# Designing a minibinder against PdaC

The target is PdaC, a peptidoglycan-N-acetylmuramic acid deacetylase. Its binding site combines a hydrophobic helix near the N-terminus with loops rich in aromatic residues and lysines.

Target sequence: MIKRVFQYIILFLTITMYASSHAGATTIPPAEHHPNTETTSSTKKIAYLTFDDGPNKYTTQILNILKEKNGKATFFVIGGKVPHYKKTMQRLIKDGHYIGLHSMSHDVKRLYTGDPSALITEMEQTQSIVQQVTKLNSHLVRVPYGSMPYLKKNYRDALVSAQYKMWDWTIDTYDWKSYDNPSAILERVRNQSDEQVEVILMHDSSVTVQILPQVIDYLQSQGYKLLPYNPSSHLEVNFWKDTRL

Our starting binder, 69 residues long: LTAAEILQFYIDQAREKKADVADAKERAKSGDPDLIADYRETKDDLEVFLEAMAEDLPDIEERLKREQQ

The predicted pose of the binder on its target:
């Protein structure tokens, strides 16, 4: 505890000094898919809509919107919530969506201790619960709070050994903090959706339900097909650019 | 990623997470148990992030010196 307080003071001072000397902010490059090294003539664009932290009471409303717009998506679910929403989870599969794994607890202090065993245990527990409820044996994970900086080599090695694949995203909509400005969510999608493949992070929330029809309409107007994750043709989408995941 | 890009990521994320803690603290003043839990989670997120950054900082500083030459 005392060491942590000193670390925070030192880091704050270091960050402040560095930021003052570098006026322009540089964003971290988003996670990139692994394009084929040979250029294809395909003009198809794919948007993977992804929703974290469900299932909850907003999940059914998202499913209604996706069905109306004829889109498919991927839902990264918290295993502890799944038993409370069994019918919603089964509808997810019936509607043709994919389910990824988002831990049991979503607890950063449990998961990121430097020892990957808790993360692997929680993903295995979520995998088992999803399989029991839906029959889907999912091996796709998204770790809470994104993989950088937490998924150092030992964590990534553990995921590989457990035969998991891992997605981060290429576009963060910041929907989770845009409660009073839903149009900002759409603007972030408009300004950032320029690649052949996008993986778009959203959450099961009321503001997301509100803006999702406009996000979908925009993406479709730009020629994006809205597809679920396909485990038979896994794309590398992680901040570490680890080709094993 | 270059050391400069990694450092900028840490700076930007630390500022954002600090602002998120301040926002969550203000909202938790309502006494709503869910907002109080959000505040605790946001604080834990910042704390664990800063610990991860601290572990990387010596390597980032050394790499910055090499990459700026």
């Amino acid at each position: 505890m005392i060491k942590r307080v000193f670390q925070y003071i030192i880091l704050f001072l270091t960050i402040t000094m560095y930021a003052s000397s570098h006026a322009g902010a540089t964003t971290i490059p988003p996670a990139e898919h692994h394009p084929n090294t040979e250029t294809t003539s395909s003009t198809k664009k794919i948007a993977y809509l992804t929703f974290d932290d469900g299932p909850n009471k907003y999940t059914t409303q998202i499913l209604n919107i996706l069905k109306e717009k004829n889109g498919k998506a991927t839902f990264f679910v918290i295993g502890g919530k799944v038993p409370h929403y069994k019918k919603t989870m089964q509808r997810l599969i019936k509607d043709g969506h994919y389910i990824g794994l988002h831990s049991m607890s979503h607890d950063v202090k449990r998961l990121y201790t430097g020892d990957p065993s808790a993360l692997i245990t929680e993903m295995e527990q979520t995998q088992s619960i999803v399989q029991q409820v839906t029959k889907l044996n999912s091996h796709l994970v998204r770790v809470p709070y994104g993989s950088m900086p937490y998924l150092k080599k030992n964590y990534r090695d553990a995921l590989v050994s457990a035969q998991y694949k891992m997605w981060d995203w290429t576009i963060d909509t910041y929907d989770w903090k845009s409660y009073d400005n839903p149009s900002a969510i759409l603007e972030r999608v408009r300004n950032q959706s320029d690649e052949q493949v996008e993986v778009i992070l959203m959450h099961d929330s009321s503001v997301t339900v509100q803006i999702l029809p406009q996000v979908i309409d925009y993406l479709q107007s730009q020629g994006y097909k809205l597809l679920p994750y396909n485990p038979s043709s896994h794309l590398e989408v992680n901040f570490w650019k680890d080709t094993r995941l | 990623l270059t050391a400069a890009e990694i450092l900028q990521f840490y700076i930007d994320q630390a500022r954002e997470k600090k602002a998120d803690v301040a926002d969550a603290k203000e909202r938790a003043k309502s006494g709503d148990p869910d907002l109080i839990a959000d505040y605790r989670e946001t604080k834990d997120d910042l704390e664990v992030f800063l610990e991860a950054m601290a572990e990387d900082l010596p390597d980032i500083e050394e790499r910055l010196k090499r990459e700026q030459q």

All structures and outcomes here are computed, and none is confirmed by experiment. Each mutant is compared with the parent sequence, the best design so far, and replaces it only after a predicted gain.

## I11N/E61N

Problem: What happens when binder Ile11 and Glu61 both become asparagine?

Solution: The pair is predicted to be harmless. Position 11 lets go of target Ile15 and Tyr18, and the binder shifts, so that packing seems dispensable. Position 61 has no lasting contact either way.

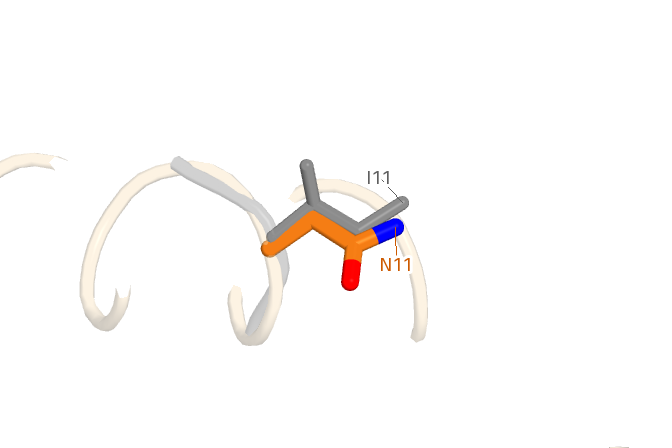
I11N, with the old binder overlaid on the new pose, the old side chain gray and the new orange; target residues, blue elsewhere, are too distant to draw. These views use one predicted model apiece and draw its polar contacts as dashes; the text follows the consensus of the predictions, so the two can differ.

## F9D/E51F

Problem: Suppose binder Phe9 becomes acidic and Glu51 aromatic: what follows?

Solution: A large predicted loss. Phe9 lies against target Ile28 and Met148, whereas Asp9 keeps only Ile28. Phe51 merely grazes target Val5, and the pose changes. A charge probably suits the hydrophobic patch poorly, though either mutation could be responsible.

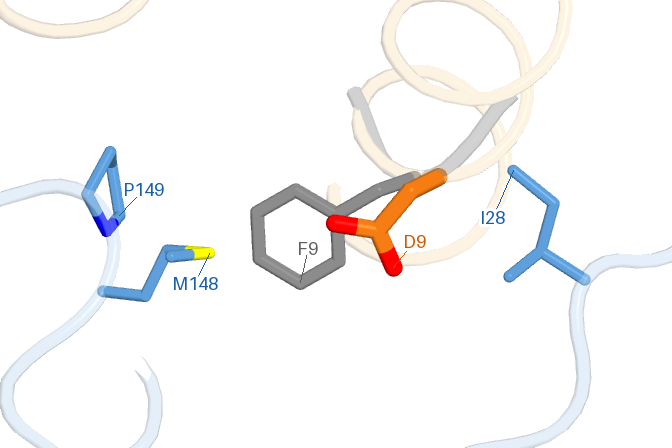
F9D beside target Ile28, Met148 and Pro149.

## L1M/A24R

Problem: How do methionine at the binder's N-terminus and arginine in its first helix fare?

Solution: They bring a predicted gain and enter the parent sequence. Met1 keeps only target Met148 among leucine's partners. Arg24 hydrogen-bonds to the backbone of target Trp176, where alanine made no steady contact. Binder Arg27 gains a salt bridge to target Asp180, while binder Asp20 loses one to target Lys177. Arginine's reach may help, but neither mutation is tested alone.

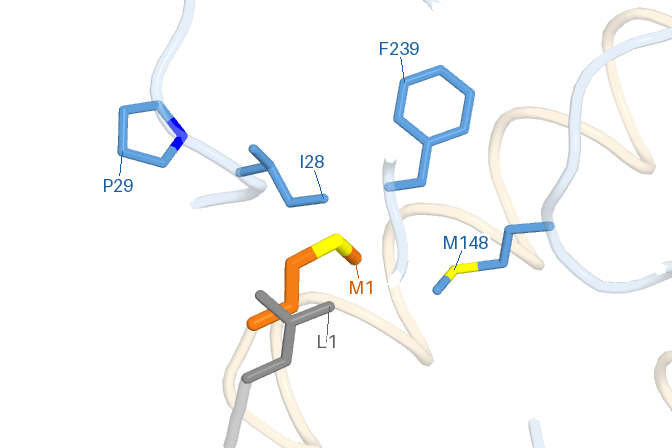
L1M with target Ile28, Pro29, Met148 and Phe239.

## Q8E

Problem: Does a negative charge at binder position 8 matter?

Solution: It is predicted to be harmless. Gln8, in the first helix, rests on target Ile28, while Glu8 only brushes target Ala25 and Thr26. The old contact apparently contributes little.

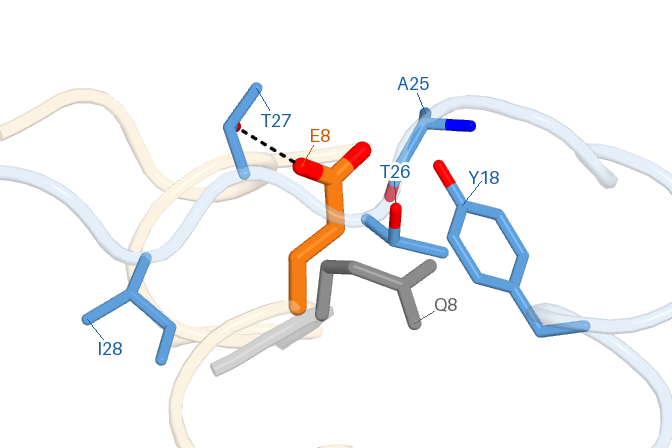
Q8E near target Ala25, Thr26 and Ile28.

## L7G

Problem: What does removing the side chain of binder Leu7 do?

Solution: The result is a predicted loss. Leucine sits against target Tyr18, while glycine scarcely reaches target Ile15. Lost packing may be the cause, or glycine's flexibility may loosen the first helix.

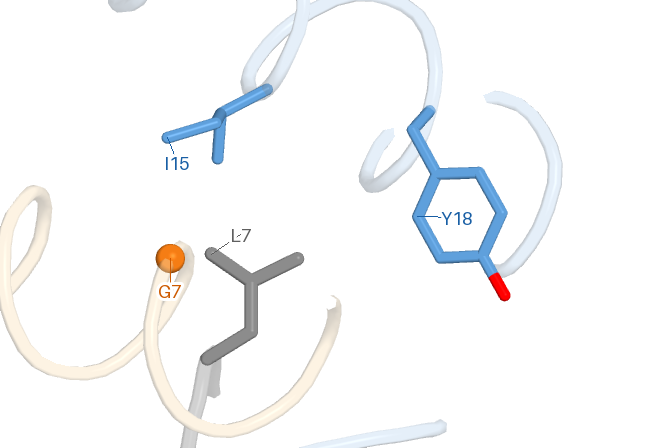
L7G with target Ile15 and Tyr18.

## E51A/M53L

Problem: What about alanine at 51 and leucine at 53, in the binder's second helix?

Solution: This mutant is predicted to be harmful. Met53 leans on target Leu11, but the branched leucine finds no stable partner. Position 51 just trades glancing contacts, from target Arg4 to Tyr8. Binder Ala52 also loses its backbone hydrogen bond to target Lys152. We cannot separate the two mutations' effects.

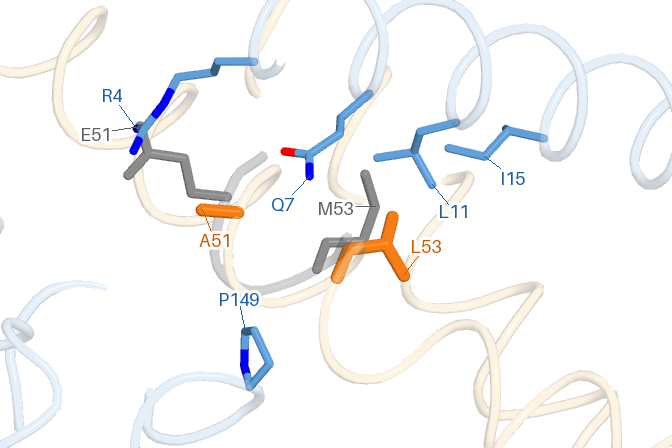
E51A/M53L with target Arg4, Gln7, Leu11, Ile15 and Pro149.

## D44Y

Problem: How does tyrosine compare with aspartate at binder position 44?

Solution: It gives a large predicted loss. Asp44, in the second helix, forms a salt bridge with target Lys109, which neutral tyrosine cannot do. The mutant cannot be placed reliably, so its contacts are unknown.

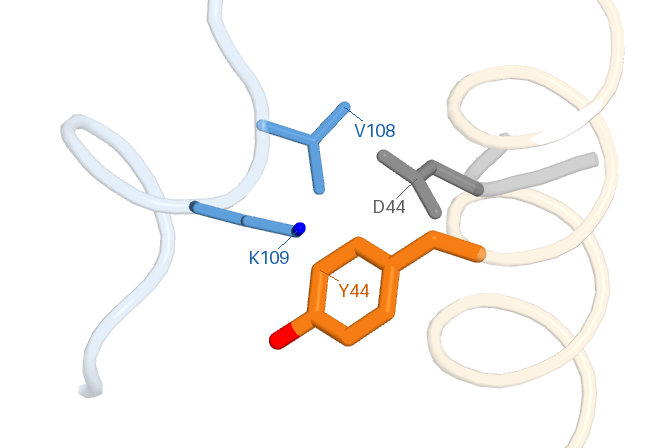
D44Y beside target Val108 and Lys109.

## R40E/E55D

Problem: What if we reverse the charge of binder Arg40 and shorten Glu55?

Solution: The predicted loss is large. Position 40 has no regular partner before or after. Position 55 swaps a faint touch on target Lys152 for a hydrogen bond to target Gln7, and binder Ala52 loses its bond to that lysine. Weaker engagement of the lysine may matter, but so may the charge reversal.

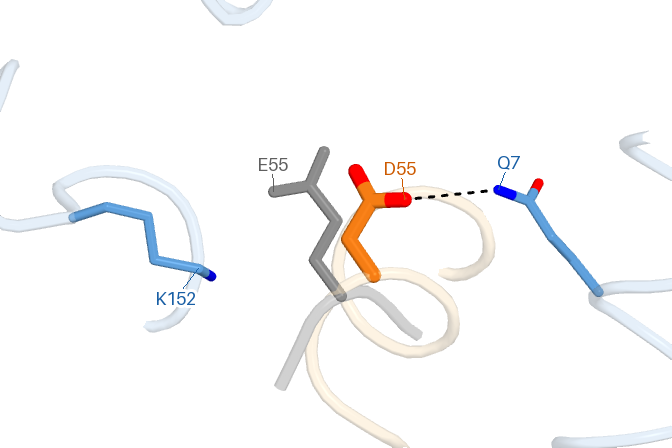
E55D with target Gln7 and Lys152.

## D44W

Problem: What does tryptophan do at binder position 44?

Solution: It is predicted to be very harmful. Trp44 still lies against target Lys109, but the salt bridge goes, the binder moves, and its Glu41 loses a hydrogen bond to target His106. Together with D44Y, this suggests a preference for a small or acidic side chain.

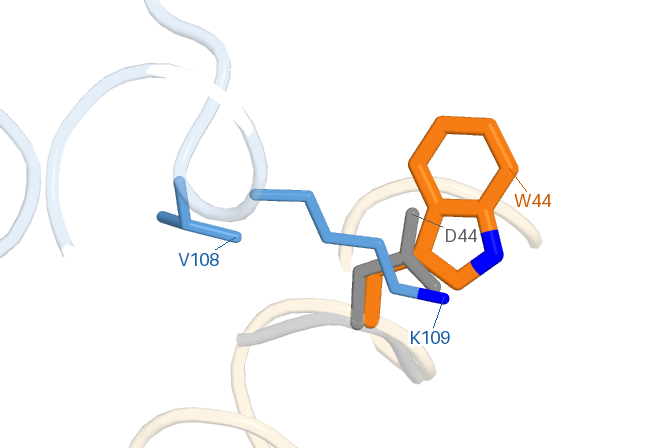
D44W beside target Val108 and Lys109.

## L50V

Problem: What comes of trimming binder Leu50 to valine?

Solution: A predicted gain, so Val50 joins the parent sequence. Leucine only skims target Leu11 from the second helix, valine has no persistent contact, and binder Arg27 loses its salt bridge to target Asp180. These contacts do not explain the gain.

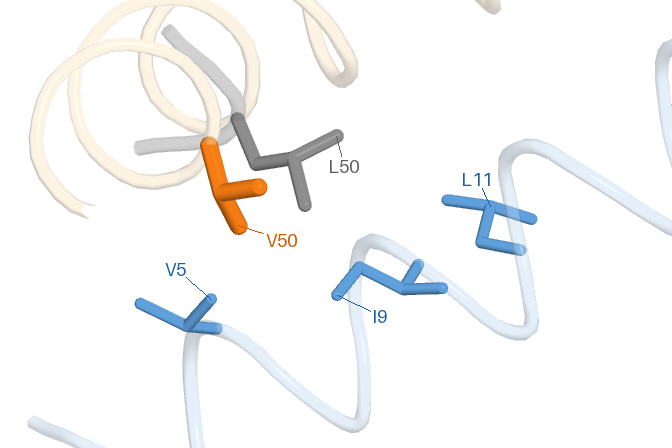
L50V with target Val5, Ile9 and Leu11.

## Q13L/D56W

Problem: How does the binder respond when Gln13 and Asp56 turn hydrophobic?

Solution: With a large predicted loss. Gln13 hardly meets target Tyr174, but Asp56 pairs with the charge of target Lys152. Removing that salt bridge is a plausible cause, although the mutations come together and the new pose is too uncertain to interpret.

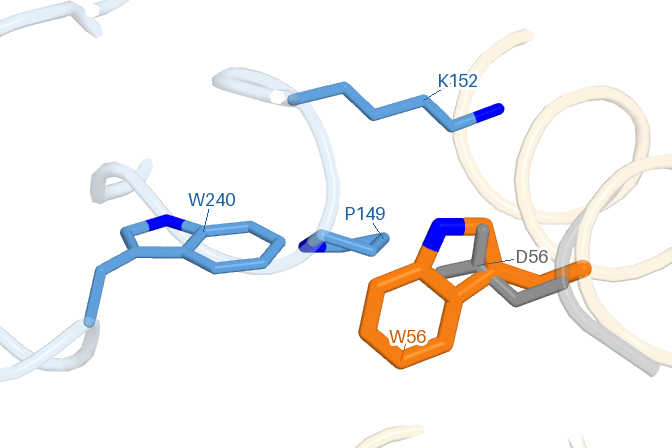
D56W with target Pro149, Lys152 and Trp240.

## A52T

Problem: What is the effect of threonine in place of binder Ala52?

Solution: The mutation is predicted to be very harmful. Alanine nestles against target Pro149 and Tyr150, its backbone hydrogen-bonded to target Lys152. Threonine retains only the proline, and the pose shifts. Its branched, polar side chain probably fits this close approach poorly.

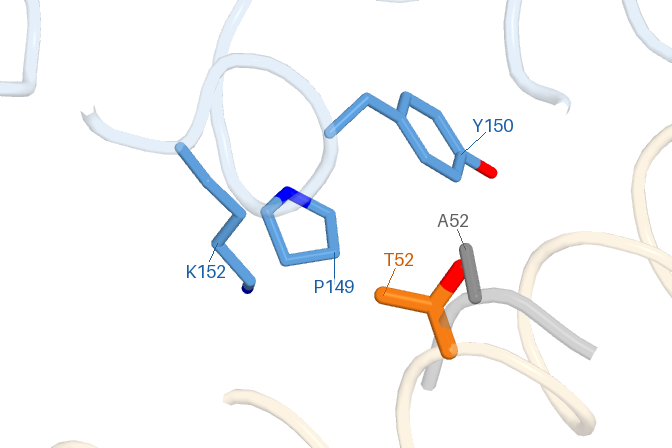
A52T with target Pro149, Tyr150 and Lys152.

## I6Q/T42L

Problem: What if binder Ile6 becomes polar and Thr42 hydrophobic?

Solution: The pair is predicted to be helpful and is carried forward. Neither old residue engages the target steadily. Leu42 now packs against target Trp176, while Gln6 lightly touches target Met148 and Trp240. Binder Asp20 and Arg27 regain their salt bridges, and binder Glu16 exchanges its bridge for a hydrogen bond to target Tyr174. Leucine suits an indole ring, but its share of the gain is not isolated.

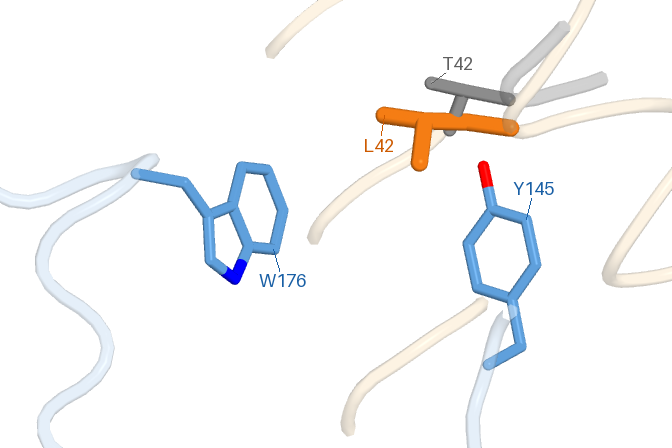
T42L with target Tyr145 and Trp176.

## E41Q/L57F

Problem: What follows from neutralizing binder Glu41 and enlarging Leu57?

Solution: We get a predicted loss. Glu41 hydrogen-bonds to target His106 and Tyr145, which Gln41 only brushes. Phe57 gives up leucine's contact with target Leu11, and the binder repositions. Either the lost bonds or the lost packing could account for this.

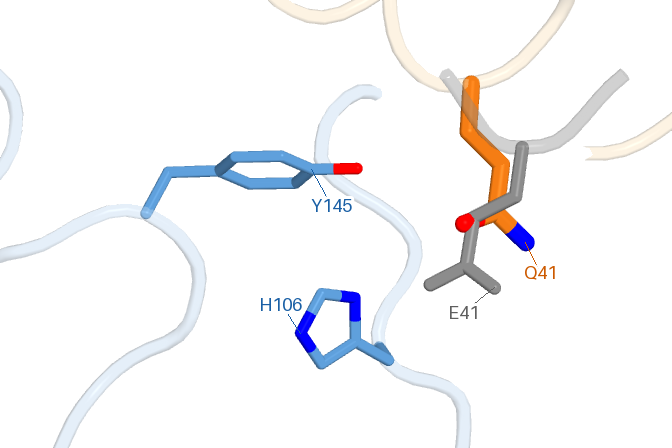
E41Q with target His106 and Tyr145.

## E61D

Problem: Does a shorter acid at binder position 61 change anything?

Solution: The prediction is essentially unchanged. Glu61 has no steady partner and Asp61 just grazes target Tyr18, consistent with a peripheral position.

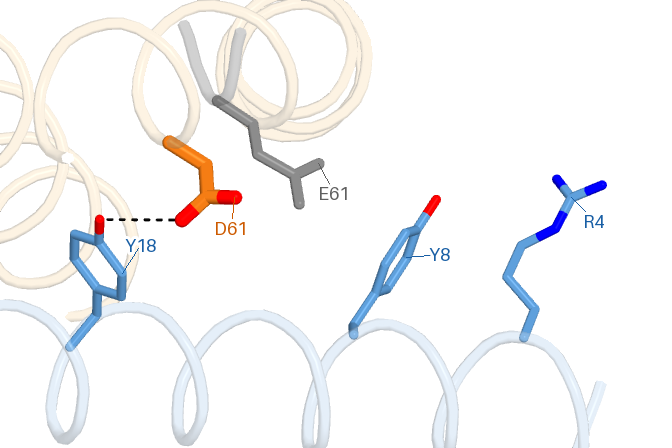
E61D with target Arg4, Tyr8 and Tyr18.

## I11V/F49D

Problem: How do valine at binder position 11 and aspartate at 49 perform?

Solution: They produce a large predicted loss. Phe49 covers target Pro149 and Tyr150, whereas Asp49 hydrogen-bonds to the tyrosine but leaves the proline. Val11 loses target Ile15, and the pose shifts. Since position 11 tolerates asparagine in an earlier mutant, a charge on this nonpolar surface is the likelier cause.

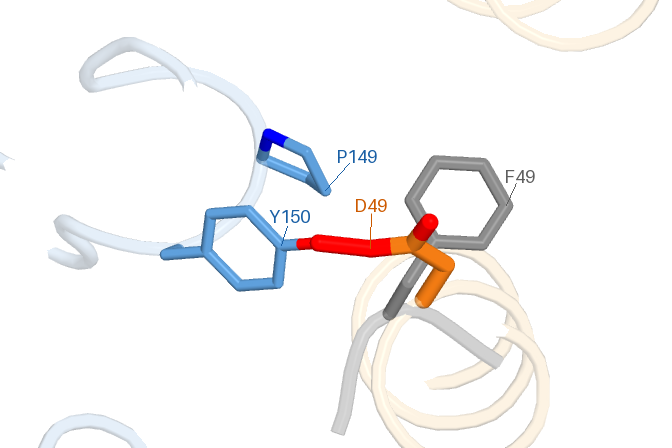
F49D with target Pro149 and Tyr150.

## What does PdaC want from a binder?

The best design carries L1M/I6Q/A24R/T42L/L50V, a large predicted gain over the start, and its interface is modelled with confidence.

Final sequence: MTAAEQLQFYIDQAREKKADVADRKERAKSGDPDLIADYRELKDDLEVFVEAMAEDLPDIEERLKREQQ

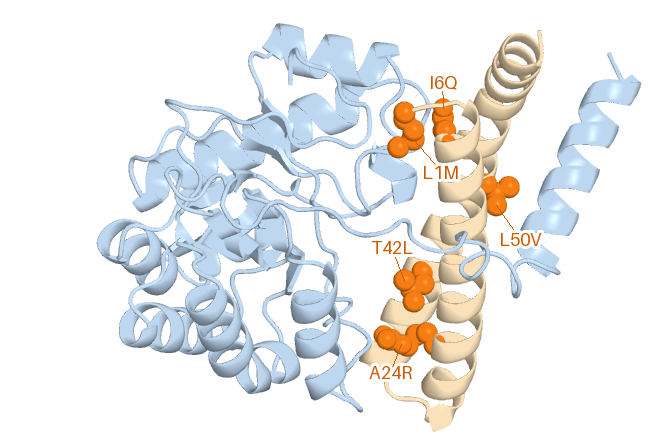
The final complex, with the target pale blue, the binder pale orange and side chains that differ from the start as orange spheres.

The predictions favor nonpolar contact with target Met148, Pro149 and Tyr150, supplied by binder Phe9, Tyr10, Val48, Phe49 and a small Ala52. They also favor keeping binder Leu7. Binder Leu42 and Arg24, each introduced within a helpful pair, reach target Trp176 on arrival, while binder Val50 is preferred for reasons the contacts leave unclear.

Around this core, the favored designs keep acids on the binder's second helix: Glu41 for target His106 and Tyr145, Asp44 and Glu47 for target Lys109, and Asp56 for target Lys152. Binder positions 8, 11 and 61 appear more tolerant.

In the binder, the predictions disfavor aromatics at 44, threonine at 52 and glycine at 7. Less certainly, because the evidence comes from paired mutations, they disfavor charging Phe9 or Phe49 and removing the acids at 41 and 56.